# Side-chain substitutions in a minibinder against EspC

The target is the excreted virulence factor EspC (type VII ESX diderm) of *Actinoplanes philippinensis*.

Target sequence: MLHNGTAVDIRSLEDFHDTLTARLAEVDAALRMATTLADRRPALGTFADAVRVEGTYATLNSGYRLHLEQLREAILTTRQATGDIIANYRGAEESIQLSADVVADRLDGGVLDA

Starting binder: MSAAELIAEKMRQIAREALRGSEGLKELVEELLDEEITPERREYLREFLEFLTGEEGQAFLDFFSKYADYDPFAQ

Folding the sequences together gives this model.
Amino acid sequence: MLHNGTAVDIRSLEDFHDTLTARLAEVDAALRMATTLADRRPALGTFADAVRVEGTYATLNSGYRLHLEQLREAILTTRQATGDIIANYRGAEESIQLSADVVADRLDGGVLDA
Amino acid sequence: MSAAELIAEKMRQIAREALRGSEGLKELVEELLDEEITPERREYLREFLEFLTGEEGQAFLDFFSKYADYDPFAQ
């Protein structure tokens, strides 16, 4: 039943959209944590081990933030696309109803069982 | 591969890489602390180890631990 499958698909798309919103909030929280940790990094001075440790952490933290930002953009893009699909399904349902009304009007002259 | 599967795999990949990177840095600091170093340098490295393993550092790692085997689209 494609119409029932369409109605279930729309609900599934809405659930997916809501899930993407929740995951976005989690990624944004992770980005804030990474930024806070970068700001709170201890100053170790200038001896070689300190430079090595600080440099390694800076690279890791920058990598975390870059990857989380890429993930954030993917989530936003997917959420927008999901929303557009939901809107298209709603528009198609409205068009089907208008077409059904036209068919009902054309059948009115031959079928009077109400 | 669906968009949901791509996002989930990316989240797991990021989490696993973050956990591996954090463990590697922790091990580096611990290795340096085992070397013959001055008390001043030892204190600085211990402070950095506490930064990595303390409350805020652990909260960040716990976040990634959740994602490492997590399906973000299941309840």

Binding has not been measured; all structures and effects described here are computational predictions.

## 1. S22L, L25E, R41E and F73L

In the starting binder, S22 hydrogen-bonds to target Y64, and L25 lies against target V53, T56, Y57 and L60. Binder R41 meets target F47, while F73 covers target F16, T19 and L20. Against this parent, the variant is predicted to bind far more weakly.

E41 still reaches target F47, but L22 cannot hydrogen-bond to Y64 and L73 leaves the target. E25 hydrogen-bonds to target T56 but gives up V53 and L60. A charge on this hydrophobic patch is plausibly costly, although no mutation is isolated.

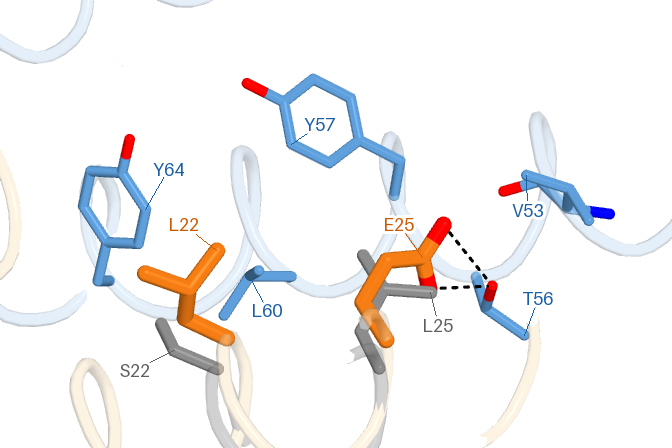
Binder mutations L25E and S22L beside target V53, T56, Y57, L60 and Y64, with old side chains gray, new ones orange and target residues blue. Throughout, dashed lines are the polar contacts of just the one model drawn; the text follows the consensus of the predictions, so the two can differ.

## 2. G21S, L28N, E47W and E56Q

Binder G21 grazes target L60 and Y64, L28 rests on target R52, E47 meets target P42, and E56 forms a salt bridge with target R40. These mutations are predicted to hurt binding severely. No reliable complex emerges, so the removal of the salt bridge is only one candidate cause.

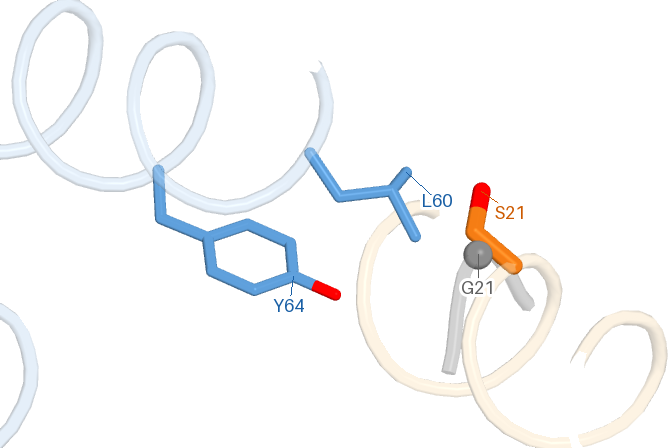
G21S near target L60 and Y64, with the variant superimposed on the parent's pose.

## 3. E17A and Y44A

Binder E17 brushes target H67, and Y44 lies against target L44 and F47. The computed result is a probable gain in affinity.

A44 retains only target L44, and A17 skims Y64. Elsewhere, binder K10 gains a hydrogen bond to target H67 and I14 reaches target L68. Smaller side chains may let helix 1 settle closer. Both mutations pass into the new parent.

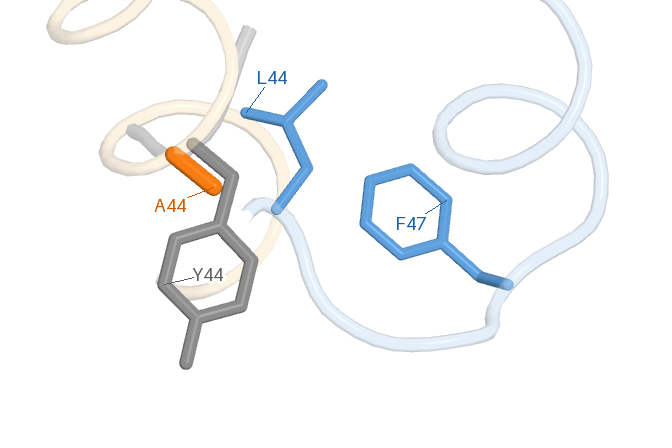
Y44A beside target L44 and F47.

## 4. A18E

Binder A18, in helix 1, touches target Y64 and hydrogen-bonds to it through the backbone. According to the prediction, the variant binds worse than the parent.

E18 stays against Y64 without the hydrogen bond, and the recently gained contacts of binder K10 and I14 disappear. A long, charged side chain may disturb the seating of the helix.

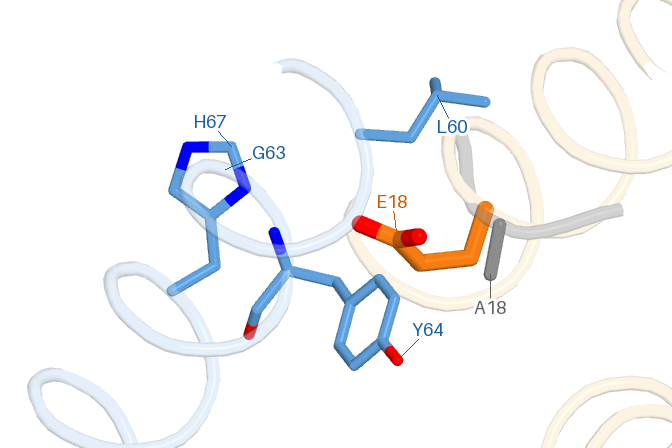
A18E among target L60, G63, Y64 and H67.

## 5. K10Q, A17M, G57T and F64E

Binder K10 hydrogen-bonds to target H67 and Q70, and F64 rests on target L68. A17 and G57 only skim target Y64 and L37, respectively. Relative to the parent, modelled binding is much weaker.

The binder shifts, bringing Q10 to target L37 and M17 to target M33 and Y64, while T57 and E64 find no lasting partner. Replacing a phenylalanine that faces leucine with a carboxylate is one likely contributor.

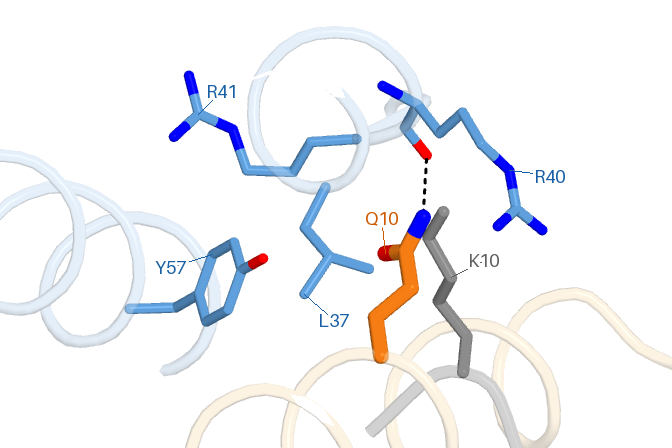
K10Q with target L37, R40, R41 and Y57, showing the old binder superimposed on the new pose.

## 6. F51M and P72T

Binder F51, in helix 2, sits among target L37, R40, R41, P42 and Y57. The backbone of binder P72 hydrogen-bonds to target R23. This pair of mutations is expected to impair binding greatly.

M51 loses target R40 and R41, and T72 loses the hydrogen bond. Flexible methionine may fill the site less well than a flat ring, though the proline could also matter.

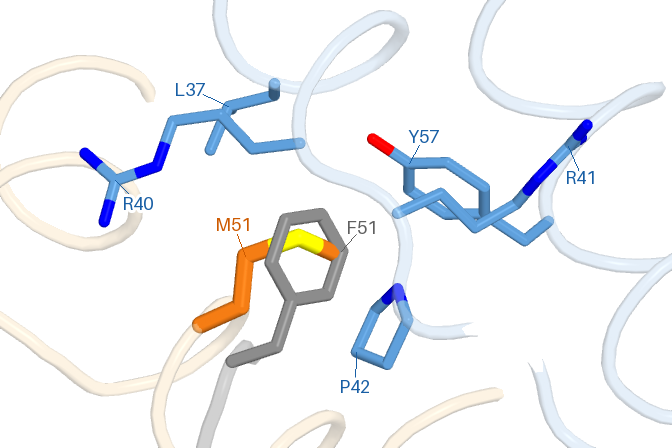
F51M among target L37, R40, R41, P42 and Y57.

## 7. F51Q

Here only binder F51 changes, at the same site between target L37, P42 and Y57. The prediction points to a large loss of affinity.

Q51 hydrogen-bonds to target Y57 and the backbone of R40, but the ring's packing is gone. Polar bonds apparently cannot compensate for that buried surface.

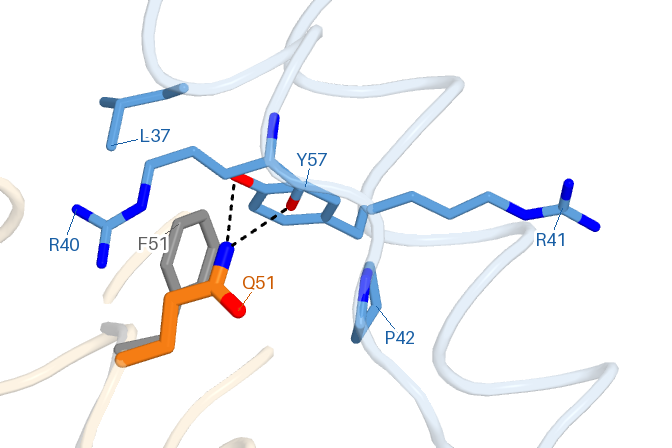
F51Q among target L37, R40, R41, P42 and Y57.

## 8. A18N, S22A, E55D and A68R

Binder A18 contacts target Y64, which S22 now only grazes, and neither E55 nor A68 engages the target. In the prediction, this variant binds better than the parent.

N18 keeps Y64 and hydrogen-bonds to target H67, replacing binder K10 as its partner. A22 lightly touches target L60 and Y64, while D55 and R68 remain unengaged. The short, neutral amide may fit where glutamate did not, but its contribution is not isolated. All four mutations are carried forward.

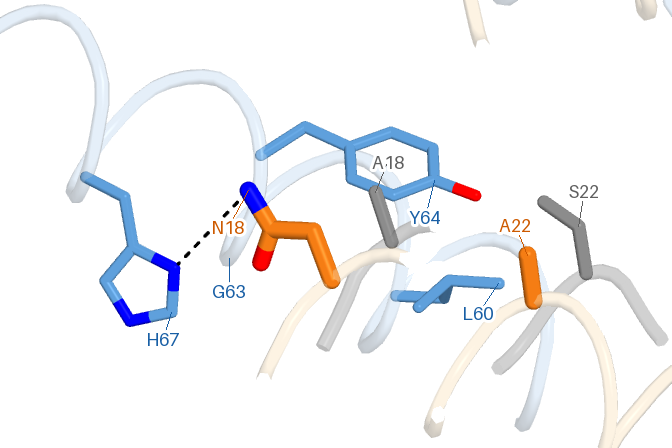
A18N and S22A beside target L60, G63, Y64 and H67.

## 9. K66E

Binder K66, in helix 3, forms a salt bridge with target E26. Variant and parent are predicted to bind about equally.

E66 makes no persistent contact. Binder P72 and F73 regain contacts as A3 and I7 lose some, so the bridge is either dispensable or compensated. The parent keeps K66.

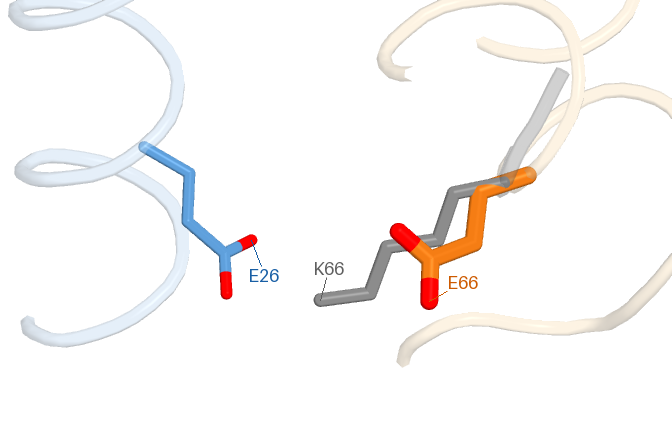
K66E near target E26.

## 10. A22I

Binder A22 makes only glancing contact with target L60 and Y64. The mutation is predicted to harm binding considerably.

I22 presses against target Y57 and Y64, while binder A3 and I7 lose contacts further along helix 1. The branched side chain probably acts as a wedge, consistent with the poor showing of the variant containing L22.

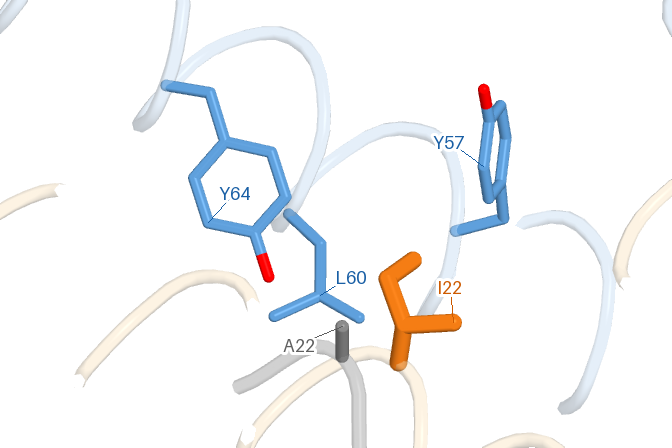
A22I beside target Y57, L60 and Y64.

## 11. R41L

Binder R41, in helix 2, lies against F47 in a target loop. The likely consequence, as computed, is a steep fall in affinity.

L41 loses F47 and merely brushes target D49 and A50. Leucine may lack the reach to cover the ring, and it offers no positive charge to complement the nearby aspartate.

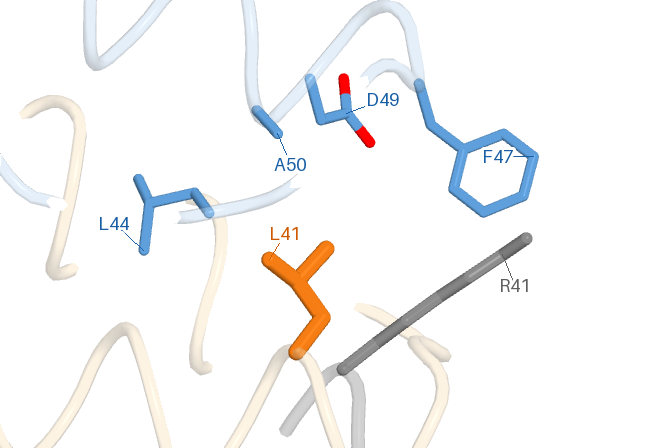
Binder R41L near target L44, F47, D49 and A50.

## 12. R41Q, F48R, E56I and L61I

Binder F48 nestles among target R41, P42, L44, V53 and Y57. Binder R41 meets target F47, E56 pairs with target R40, and L61 skims target Y64. According to the prediction, the variant binds far worse than the parent.

No trustworthy placement is found. Introducing a charge into the largely hydrophobic pocket around binder position 48 is a plausible cause, but the other mutations may contribute.

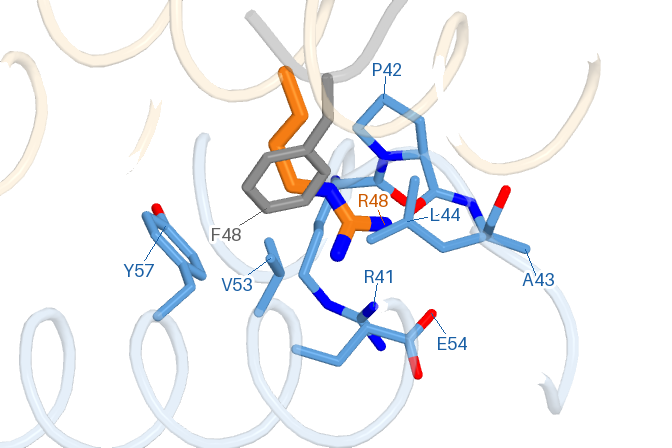
F48R near target R41, P42, L44, V53 and Y57, with the variant superimposed on the parent's pose.

## 13. M11F

Binder M11, in helix 1, contacts target R23 and L71. Compared with the parent, the variant is predicted to bind more tightly.

F11 keeps both partners and adds target V27 and I75, the latter relinquished by binder I7. The ring appears to fill hydrophobic space that methionine left open. F11 joins the parent.

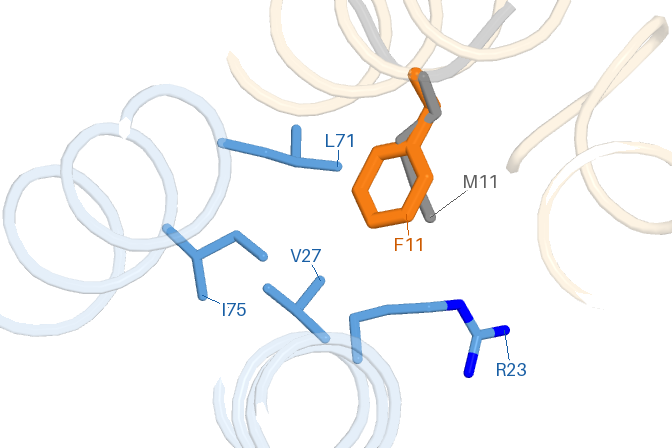
M11F among target R23, V27, L71 and I75.

## 14. F48K and K66E

Binder F48 occupies the pocket lined by target P42, L44, V53 and Y57, and K66 pairs with target E26. Together, the mutations are expected to damage binding badly.

The complex cannot be modelled with confidence. Because K66E alone made little difference in an earlier parent, F48K is the probable cause, echoing the variant containing F48R.

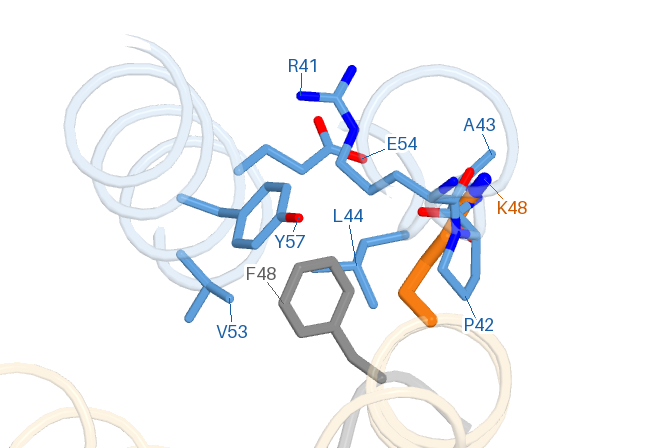
F48K near target R41, P42, L44, V53 and Y57, with the variant superimposed on the parent's pose.

## 15. F60Y

Binder F60, in helix 3, touches target A30, M33, A34, L37, Y64 and L68. The calculation suggests a loss of affinity.

Y60 retains only M33, A34 and L37. Its hydroxyl finds no bonding partner on the target and may displace the ring within this nonpolar site.

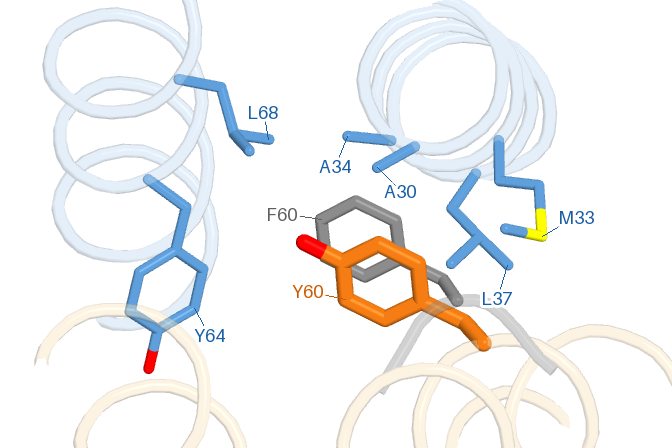
F60Y among target A30, M33, A34, L37, Y64 and L68.

## 16. A3E, F11Y, F51Y and F60A

Binder A3 rests on target F16, and F11 spans target R23, V27, L71 and I75. F51 lies between target L37 and Y57, while F60 fills the site around target M33. The prediction has this variant binding much worse than the parent.

E3 loosens from target F16, Y11 loses V27, and A60 scarcely reaches its neighbours. Y51 hydrogen-bonds to target Y57 and the backbone of L37. The cavity left at position 60 is a likely liability, though not isolated.

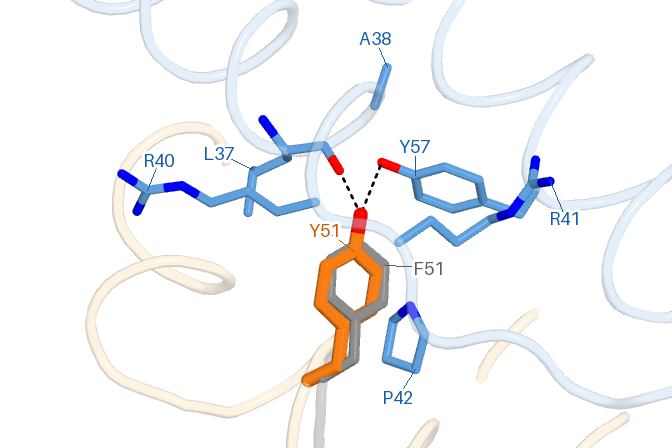
F51Y, one of this variant's mutations, among target L37, R40, R41, P42 and Y57.

## 17. F51Y

Binder F51, touching target L37, R40, R41, P42 and Y57, is now changed to tyrosine alone. Predicted binding is about the same as the parent's.

Y51 preserves those contacts and adds hydrogen bonds to target Y57 and the backbone of L37, perhaps just repaying the cost of burying a hydroxyl. The previous variant's loss therefore probably arises from its other mutations. The parent keeps F51.

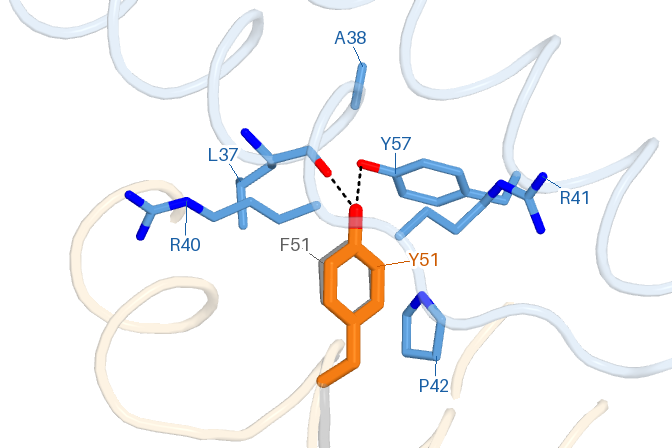
F51Y alone among target L37, R40, R41, P42 and Y57.

## What EspC asks of a binder

The best design is variant 13, combining M11F, E17A, A18N, S22A, Y44A, E55D and A68R. It has a confidently modelled interface and is predicted to bind far better than the starting binder.

Final sequence: MSAAELIAEKFRQIARANLRGAEGLKELVEELLDEEITPERREALREFLEFLTGDEGQAFLDFFSKYRDYDPFAQ

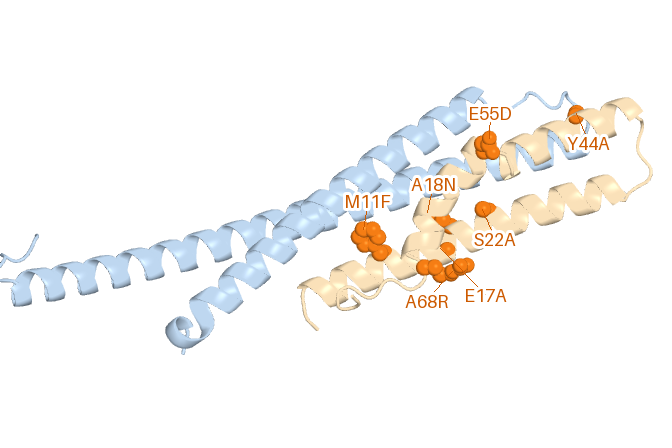
The final complex, with the target pale blue, the binder pale orange and side chains that differ from the start as orange spheres.

The predictions favor aromatic rings in the target's hydrophobic sites: binder F11 between target V27, L71 and I75, F48 beside target L44 and V53, F51 between target L37 and Y57, and F60 between target M33 and L68. Tyrosine is tolerated at binder position 51, where its hydroxyl has partners, but disfavored at 60.

They also favor a small residue at binder position 22 and arginine at 41, against target F47. Evidence from combined mutations tentatively supports asparagine at 18, leucine at 25, phenylalanine at 64 and glutamate at 56, opposite target R40. The salt bridge from binder K66 appears optional.

The changes to avoid, on these predictions, are bulk at binder position 22, glutamate at 18, positive charge at 48, and any exchange of a well-buried ring for hydrogen bonds alone.